The target is an RHIM domain-containing protein from Micromonosporaceae.

Target sequence: MGVELIVAALAAGASAGITGTASQAITDTYGLLKQLIKRRFAGREQAREALEGEETEPGVWQTRIGDDLRQSGAADDGQILAAARELLALADPRTAATFNISGTVHGAVGQFYEQVSFDQRTQTSEPRPPQDPAAH

Starting minibinder sequence: DEIAQAYYDLLVDMAEDGDDDEEWEQMFRYFVSYLRRRGLATGREIRRIRRELERIKRERRRRQ

Backbone model:
């Protein structure tokens, strides 16, 4: 699910921009991510307006555009996900690391135990799927 | 390089849709900055890419 990654990246980019700490790399990648999403939001006027805001809280982004990210296909778009991953790694490496940990905990570590207690065999199982996303 | 491809594809799409020229130029600057940071293109290659994208813009104008 890419919505969480995307909103974390947007929040990190906005935070870096507002605090005046954005490097050129952060600025470039933030612009790329927003423009890629904006094009997916064709016909979604409210979502496009929300995207122009600068929200530093991922939960606010998720409330405002999370459904649109899912419904437009942005959350499954390999280029959007790559840009989001790049931005988050640049602007908020600590949060970027937690996404990787979350993805592998089951992966085990224990945070997936709601899935674990039920489906490990497949429980998240097919989640091993690194598939190459459609972008491949 | 996946990010480089994303920039290029976006610039093509913006040119074909007739997006605002200032937004397009800003995105092209971001693309060039990325290419230089990663060592992915020479100045000559960047000029060639710009010429190709400008050709797409001219073709779009003729279809208006």
């Amino acid at each position: 699910m890419g919505v969480e990654l995307i909103v974390a990246a947007l929040a990190a980019g906005a935070s870096a921009g507002i605090t005046g700490t954005a490097s050129q790399a952060i600025t470039d990648t933030y612009g790329l991510l927003k423009q890629l999403i904006k094009r997916r939001f064709a016909g979604r006027e409210q979502a496009r307006e929300a995207l122009e805001g600068e929200e530093t809280e991922p939960g606010v982004w998720q409330t405002r555009i999370g459904d649109d990210l899912r419904q437009s296909g942005a959350a499954d778009d390999g280029q959007i996900l790559a840009a989001a991953r790049e931005l988050l790694a640049l602007a908020d490496p600590r949060t970027a690391a937690t996404f990787n940990i979350s993805g592998t905990v089951h992966g085990a570590v224990g945070q997936f135990y709601e899935q674990v207690s039920f489906d490990q065999r497949t429980q998240t199982s097919e989640p091993r799927p690194p598939q190459d996303p459609a972008a491949h | 390089d996946e990010i480089a491809q994303a920039y290029y594809d976006l610039l093509v799409d913006m040119a074909e849709d007739g997006d605002d020229d200032e937004e397009w130029e800003q995105m092209f600057r971001y693309f060039v900055s990325y290419l230089r940071r990663r060592g992915l293109a020479t100045g000559r290659e960047i000029r060639r890419i710009r010429r190709e994208l400008e050709r797409i813009k001219r073709e779009r104008r003729r279809r208006q």

Every structure and every effect on binding described here comes from computation, not from experiment.

The first step introduces three mutations into the binder: Glu2→Asp, Leu10→Met and Tyr30→Thr. Swapped into the starting design, which is the current lead, they sharply impair predicted binding. In helix 1, Met10 keeps the leucine's packing against target Gln35, Leu36 and Arg39, while Asp2 only grazes target Gln79 and Ala82. In helix 2, Tyr30 covers target Thr27, Asp28 and Gly31, but threonine reaches only Asp28, and the binder shifts. Losing the ring is a plausible cause, although the three mutations cannot be separated here.

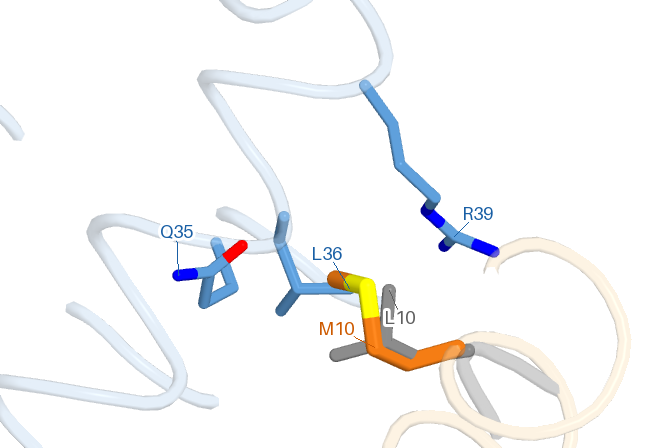
Leu10→Met beside target Gln35, Leu36 and Arg39, with the old side chain in gray, the new one in orange and target residues in blue. The close-ups each come from a single predicted structure, whose polar contacts are dashed; the discussion ignores those that don't recur across predictions.

The second step is Ala6→Tyr. Measured against the current lead, the predicted outcome is a large loss. Ala6, in helix 1, rests its methyl group on target Gln79, whereas the tyrosine variant has no reliably modelled binding position. The likely reason is that the helix lies too close to the target here to admit an aromatic ring.

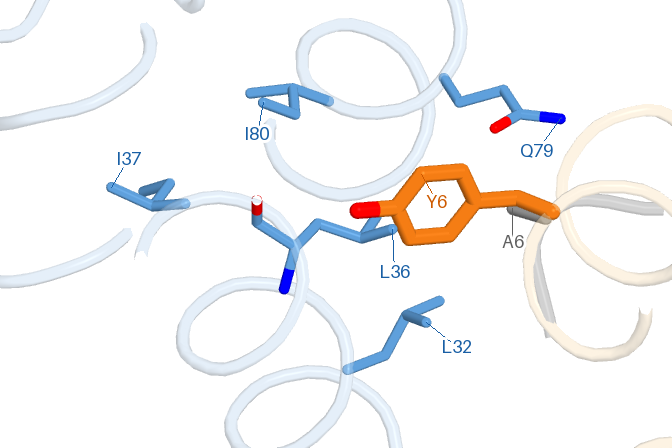
Ala6→Tyr laid onto the earlier design's pose, with target Leu32, Leu36, Ile37, Gln79 and Ile80.

In the third step, Glu2→Pro leaves predicted binding essentially unchanged. Glu2 packs against target Ala82; proline makes only glancing contact with it, and the binder moves. Proline disrupts the middle of a helix but is often tolerated in the first turn, which may explain its acceptance here. The lead keeps Glu2.

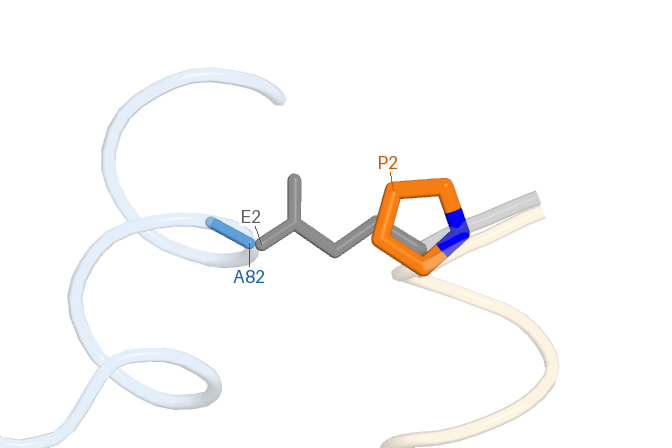
Glu2→Pro beside target Ala82.

The fourth step is Asp13→Ser. Placed in the current lead, it has no appreciable effect on computed binding. Both residues hydrogen-bond to target Arg39 through the backbone of helix 1, an interaction that needs no particular side chain. Binder Met14 also picks up packing against Arg39, without evident benefit, and the lead stays as it is.

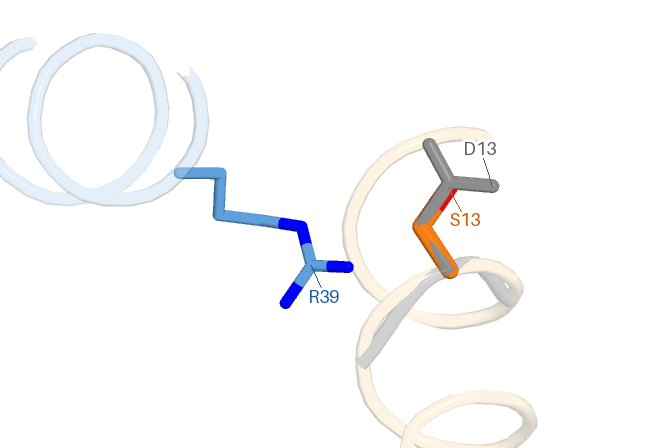
Asp13→Ser beside target Arg39.

For the fifth step, Met27→Ser, the predicted result relative to the current lead is a severe loss. Binder Met27 extends from helix 2 to lie against target Leu32 and Gln35. With serine, no dependable complex emerges. A short, polar side chain probably cannot replace the long, flexible, nonpolar one that fills the space between these helices.

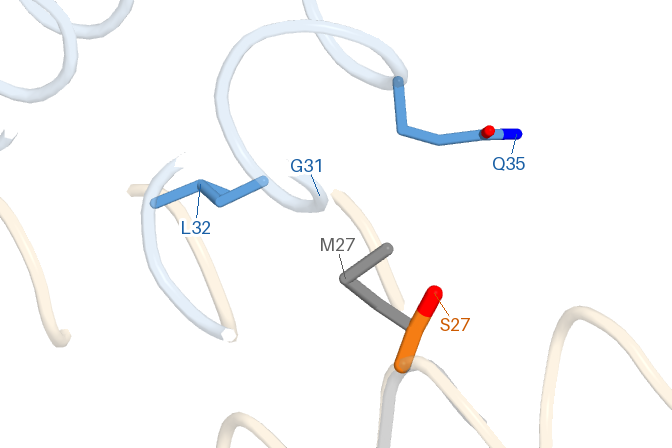
Met27→Ser laid onto the earlier design's pose, with target Gly31, Leu32 and Gln35.

In the sixth step, Glu2→Asp alone leaves predicted binding about where it was, and it is not kept. Aspartate retains the charge but is one methylene shorter, so packing against target Ala82 fades to a light touch as the binder shifts. This suggests that the loss in the first step comes mainly from Leu10→Met, Tyr30→Thr or both.

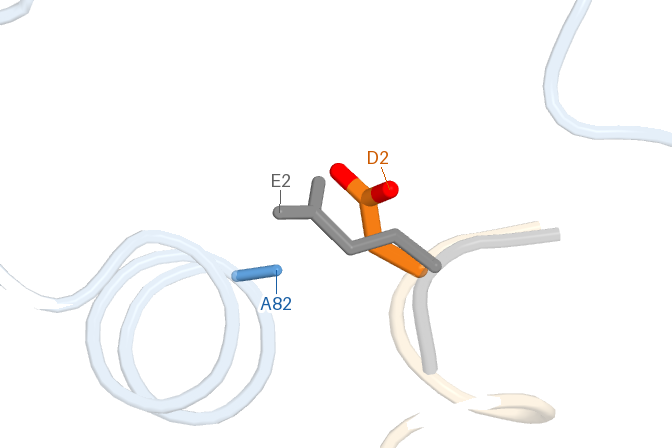
Glu2→Asp beside target Ala82.

The seventh step is Tyr34→Lys. Introduced into the current lead, it greatly impairs predicted binding. Tyr34, in helix 2, only brushes target Asp28 and Glu86, and a positive charge might seem well suited to those acidic neighbours. Yet the variant cannot be placed on the target with confidence. The sparse contacts do not explain so large an effect; the ring may instead support the binder's own packing.

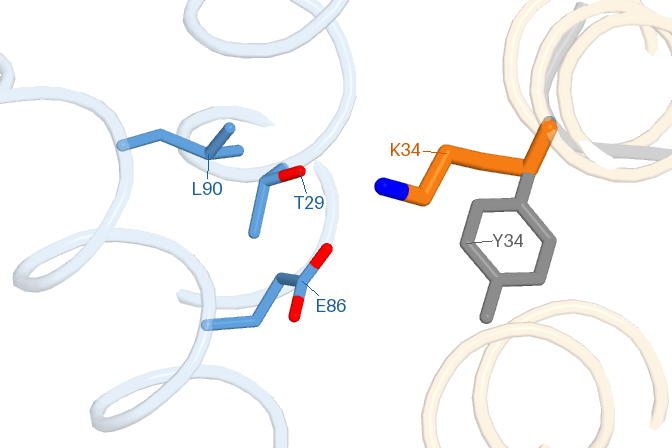
Tyr34→Lys laid onto the earlier design's pose, with target Thr29, Glu86 and Leu90.

The eighth step, Tyr7→Ile, is computed to be a large loss compared with the current lead. From helix 1, Tyr7 packs against target Leu32 and hydrogen-bonds to the backbone of target Asp28. The isoleucine variant yields no trustworthy binding mode. Isoleucine is hydrophobic, but it is shorter, branched near the backbone and unable to form that bond, so shape or hydrogen bonding could be responsible.

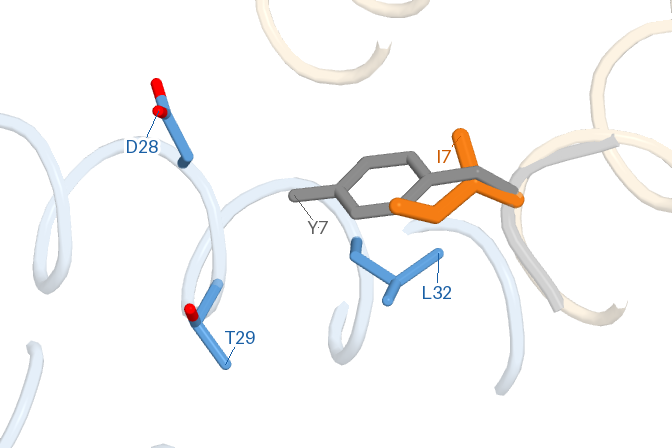
Tyr7→Ile laid onto the earlier design's pose, with target Asp28, Thr29 and Leu32.

In the ninth step, Leu10→Arg, Met14→Leu and Arg38→Asn together weaken predicted binding. Arg10 packs against and hydrogen-bonds to target Gln35, but gives up the leucine's contacts with target Leu36 and Arg39. Leu14 scarcely reaches Gln35, on which methionine rests, and Asn38, in helix 2, loses the arginine's faint contact with target Glu86. As the binder shifts, its Ala6 meets target Leu32 and its Glu23 bonds to Gln35. These additions apparently fail to offset the lost packing, though no single mutation can be blamed.

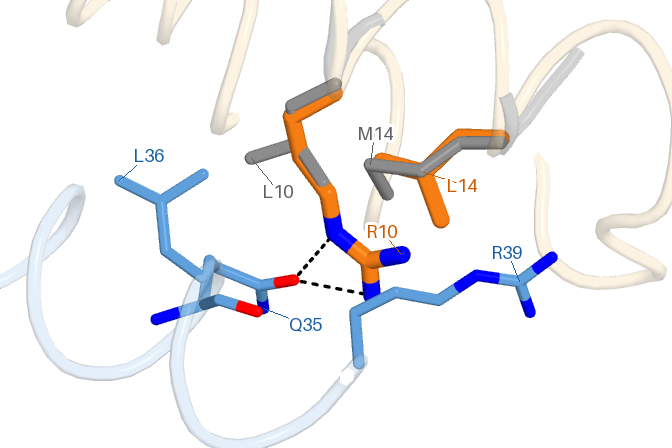
Leu10→Arg and Met14→Leu beside target Gln35, Leu36 and Arg39.

The tenth step combines Glu2→Asp, Asp9→Ala and Tyr34→Phe. Swapped into the current lead, the set hardly alters predicted binding and is not adopted. The binder shifts, Asp2 again only grazes target Ala82, and Ala9 gives up the aspartate's hydrogen bond from helix 1 to target Gln79. Phe34 still brushes target Asp28 but no longer Glu86. That hydrogen bond therefore seems dispensable, and the contrast with Tyr34→Lys suggests that the ring at position 34 matters more than its hydroxyl.

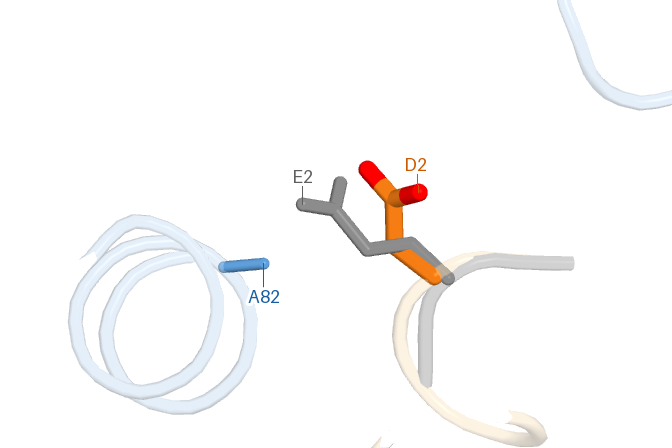
Glu2→Asp beside target Ala82.

For the eleventh step, Tyr30→Ile, the predicted outcome against the current lead is a loss. Like threonine earlier, isoleucine reaches only target Asp28, leaving the tyrosine's contacts with target Thr27 and Gly31 unmade. The binder shifts, its Met27 leaves target Leu32, and its Ser33 loses a hydrogen bond to Asp28. Glycine has no side chain, so it exposes a flat patch of helix that a broad ring probably covers better than a branched side chain can.

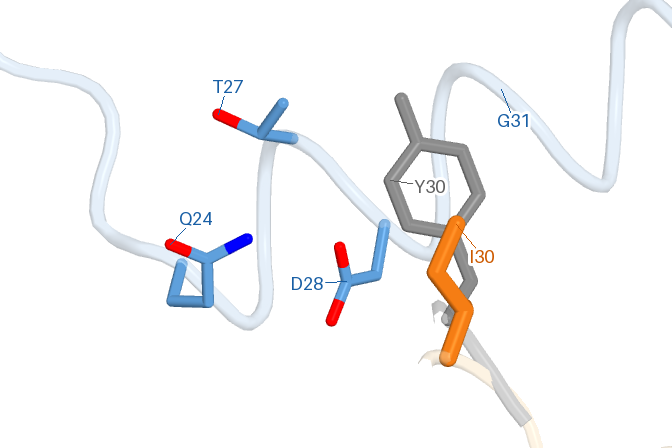
Tyr30→Ile beside target Gln24, Thr27, Asp28 and Gly31.

In the twelfth step, Tyr7→Phe strengthens predicted binding, and the variant becomes the current lead. Removing the hydroxyl removes the hydrogen bond to the backbone of target Asp28, but the ring now packs against both Asp28 and Leu32. In the shifted complex, binder Met27 gains contact with target Gly31 and binder Ser33 with target Gln24. Read alongside Tyr7→Ile, this implies that the aromatic shape is what counts, and that the hydroxyl may hinder a closer fit.

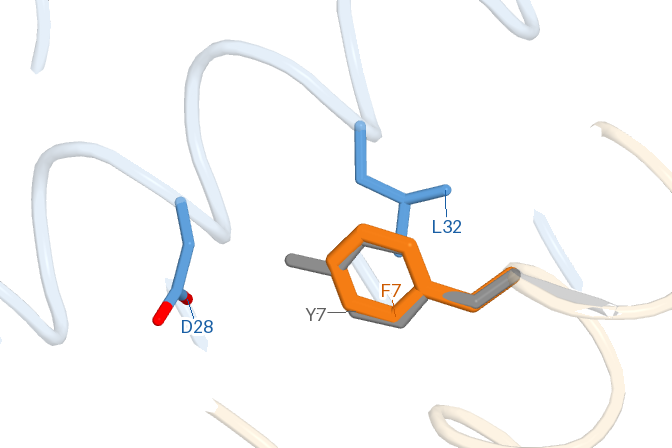
Tyr7→Phe beside target Asp28 and Leu32.

The thirteenth step brings together Leu10→Val, Asp13→Ser and Glu52→Arg. Added to the current lead, which now carries Phe7, they make little difference to computed binding and are set aside. Valine holds target Gln35 and Leu36 but falls short of Arg39. Position 13 only skims Arg39 with either residue, and position 52, in helix 3, has no stable contact before or after. Binder Ile3 also loses target Ala83, and binder Met27 loses target Gly31. A smaller nonpolar residue thus seems tolerable at position 10, unless the other mutations mask its cost.

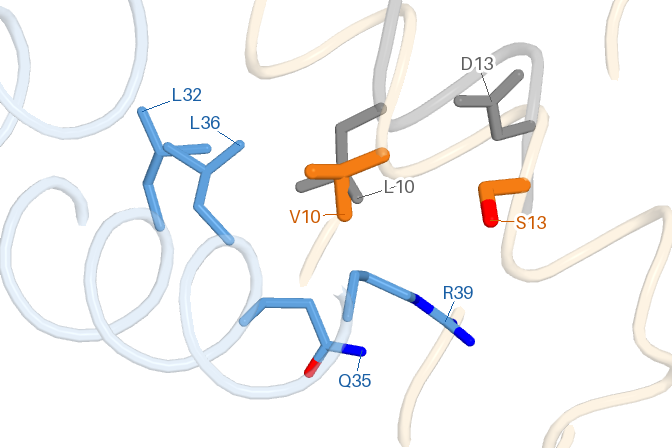
Leu10→Val and Asp13→Ser beside target Leu32, Gln35, Leu36 and Arg39.

For the fourteenth step, Asp13→Ser, Phe31→Tyr and Glu52→Arg, the predicted outcome relative to the current lead is a gain, and all three are carried forward. The binder shifts, and Ser13 forms a backbone hydrogen bond to target Arg39, which Asp13 only skims in the Phe7 design. Binder positions 31, in helix 2, and 52 make no lasting target contact with either residue. The contacts offer little explanation, since Asp13→Ser alone is neutral in the starting design. Nor can Phe31→Tyr take the credit, because this variant also differs from the previous one in retaining Leu10.

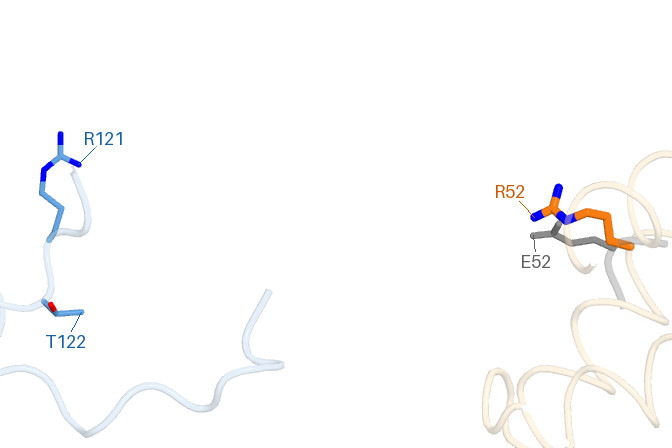
Glu52→Arg with target Arg121 and Thr122.

In the fifteenth step, Ile49→Asn weakens predicted binding compared with the current lead. Position 49 lies in helix 3, and neither residue touches the target consistently, so direct contacts cannot account for the result. The binder does shift. Asparagine is polar and a poor helix former, and it may disturb the packing that holds the binding helices in place.

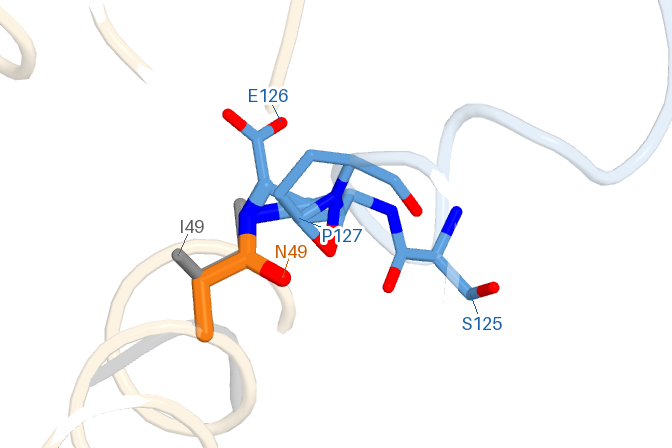
Ile49→Asn with target Ser125, Glu126 and Pro127.

The sixteenth step is Glu2→Arg. Swapped into the current lead, it leaves modelled binding much the same and is not retained. Although the charge is reversed and the binder moves, arginine packs against target Ala82 as glutamate does. Together with the proline and aspartate variants, this indicates that neither charge nor length matters much at position 2.

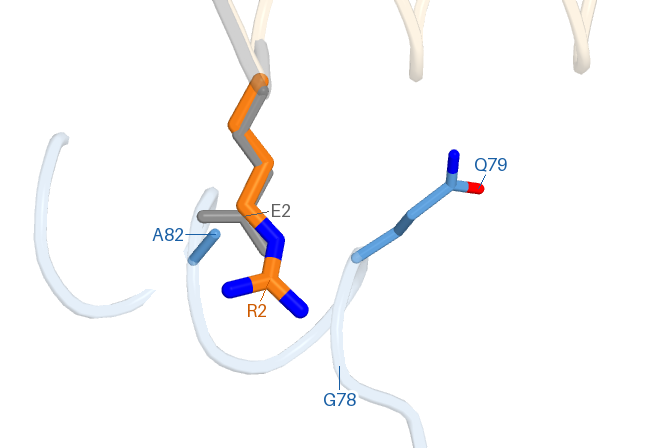
Glu2→Arg beside target Gly78, Gln79 and Ala82.

For the seventeenth step, Asp1→Ser, the computed outcome against the current lead is a gain, and the mutation is kept. Neither residue at the binder's amino terminus makes steady contact with the target. The binder nevertheless shifts, and its Arg38 forms a salt bridge with target Glu86. The benefit appears to be indirect, perhaps through that bridge, although the contacts do not show how serine brings it about.

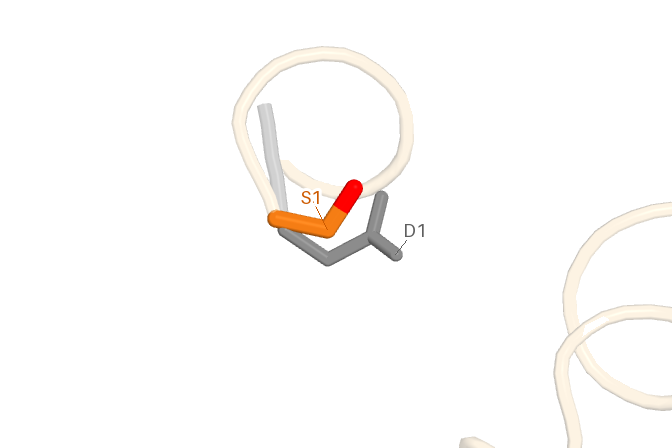
Asp1→Ser, with no target residue close enough to be drawn.

This variant is the best design overall. It carries Asp1→Ser, Tyr7→Phe, Asp13→Ser, Phe31→Tyr and Glu52→Arg, has a confidently modelled interface, and is predicted to bind far better than the starting design.

Final sequence: SEIAQAFYDLLVSMAEDGDDDEEWEQMFRYYVSYLRRRGLATGREIRRIRRRLERIKRERRRRQ

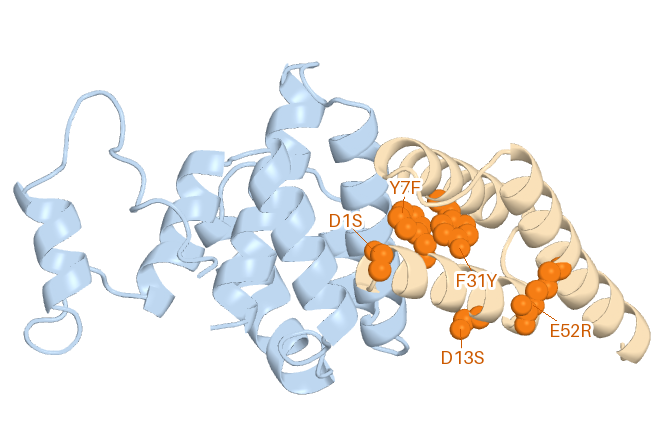
The whole final complex, with the target in pale blue, the binder in pale orange and side chains that differ from the start as orange spheres.

The predictions favor a binder that lays two helices across the target's helical surface from Gln24 to Arg39 and from Gln79 to Glu86, with close nonpolar packing at the centre. Binder position 7 needs an aromatic ring against target Asp28 and Leu32, preferably phenylalanine. Position 30 favors a broad ring over target Thr27, Asp28 and Gly31, and position 27 a long nonpolar side chain beside target Gly31 and Gln35. Position 6 is best kept small against target Gln79, position 10 probably nonpolar against target Gln35 and Leu36, and position 34 aromatic.

Around this centre, the best model pairs opposite charges: binder Asp17 with target Arg39, binder Glu23 with target Lys38, binder Arg37 with target Asp28, and binder Arg38 with target Glu86. None of these bridges is tested in isolation. Position 2 accepts varied side chains, and the hydrogen bond from binder Asp9 appears optional.

The predictions disfavor bulk at position 6, branched aliphatic replacements for the rings at 7 and 30, and a short polar residue at 27. They also argue against lysine at 34 and asparagine at 49, where a side chain with little or no target contact still seems to support the fit.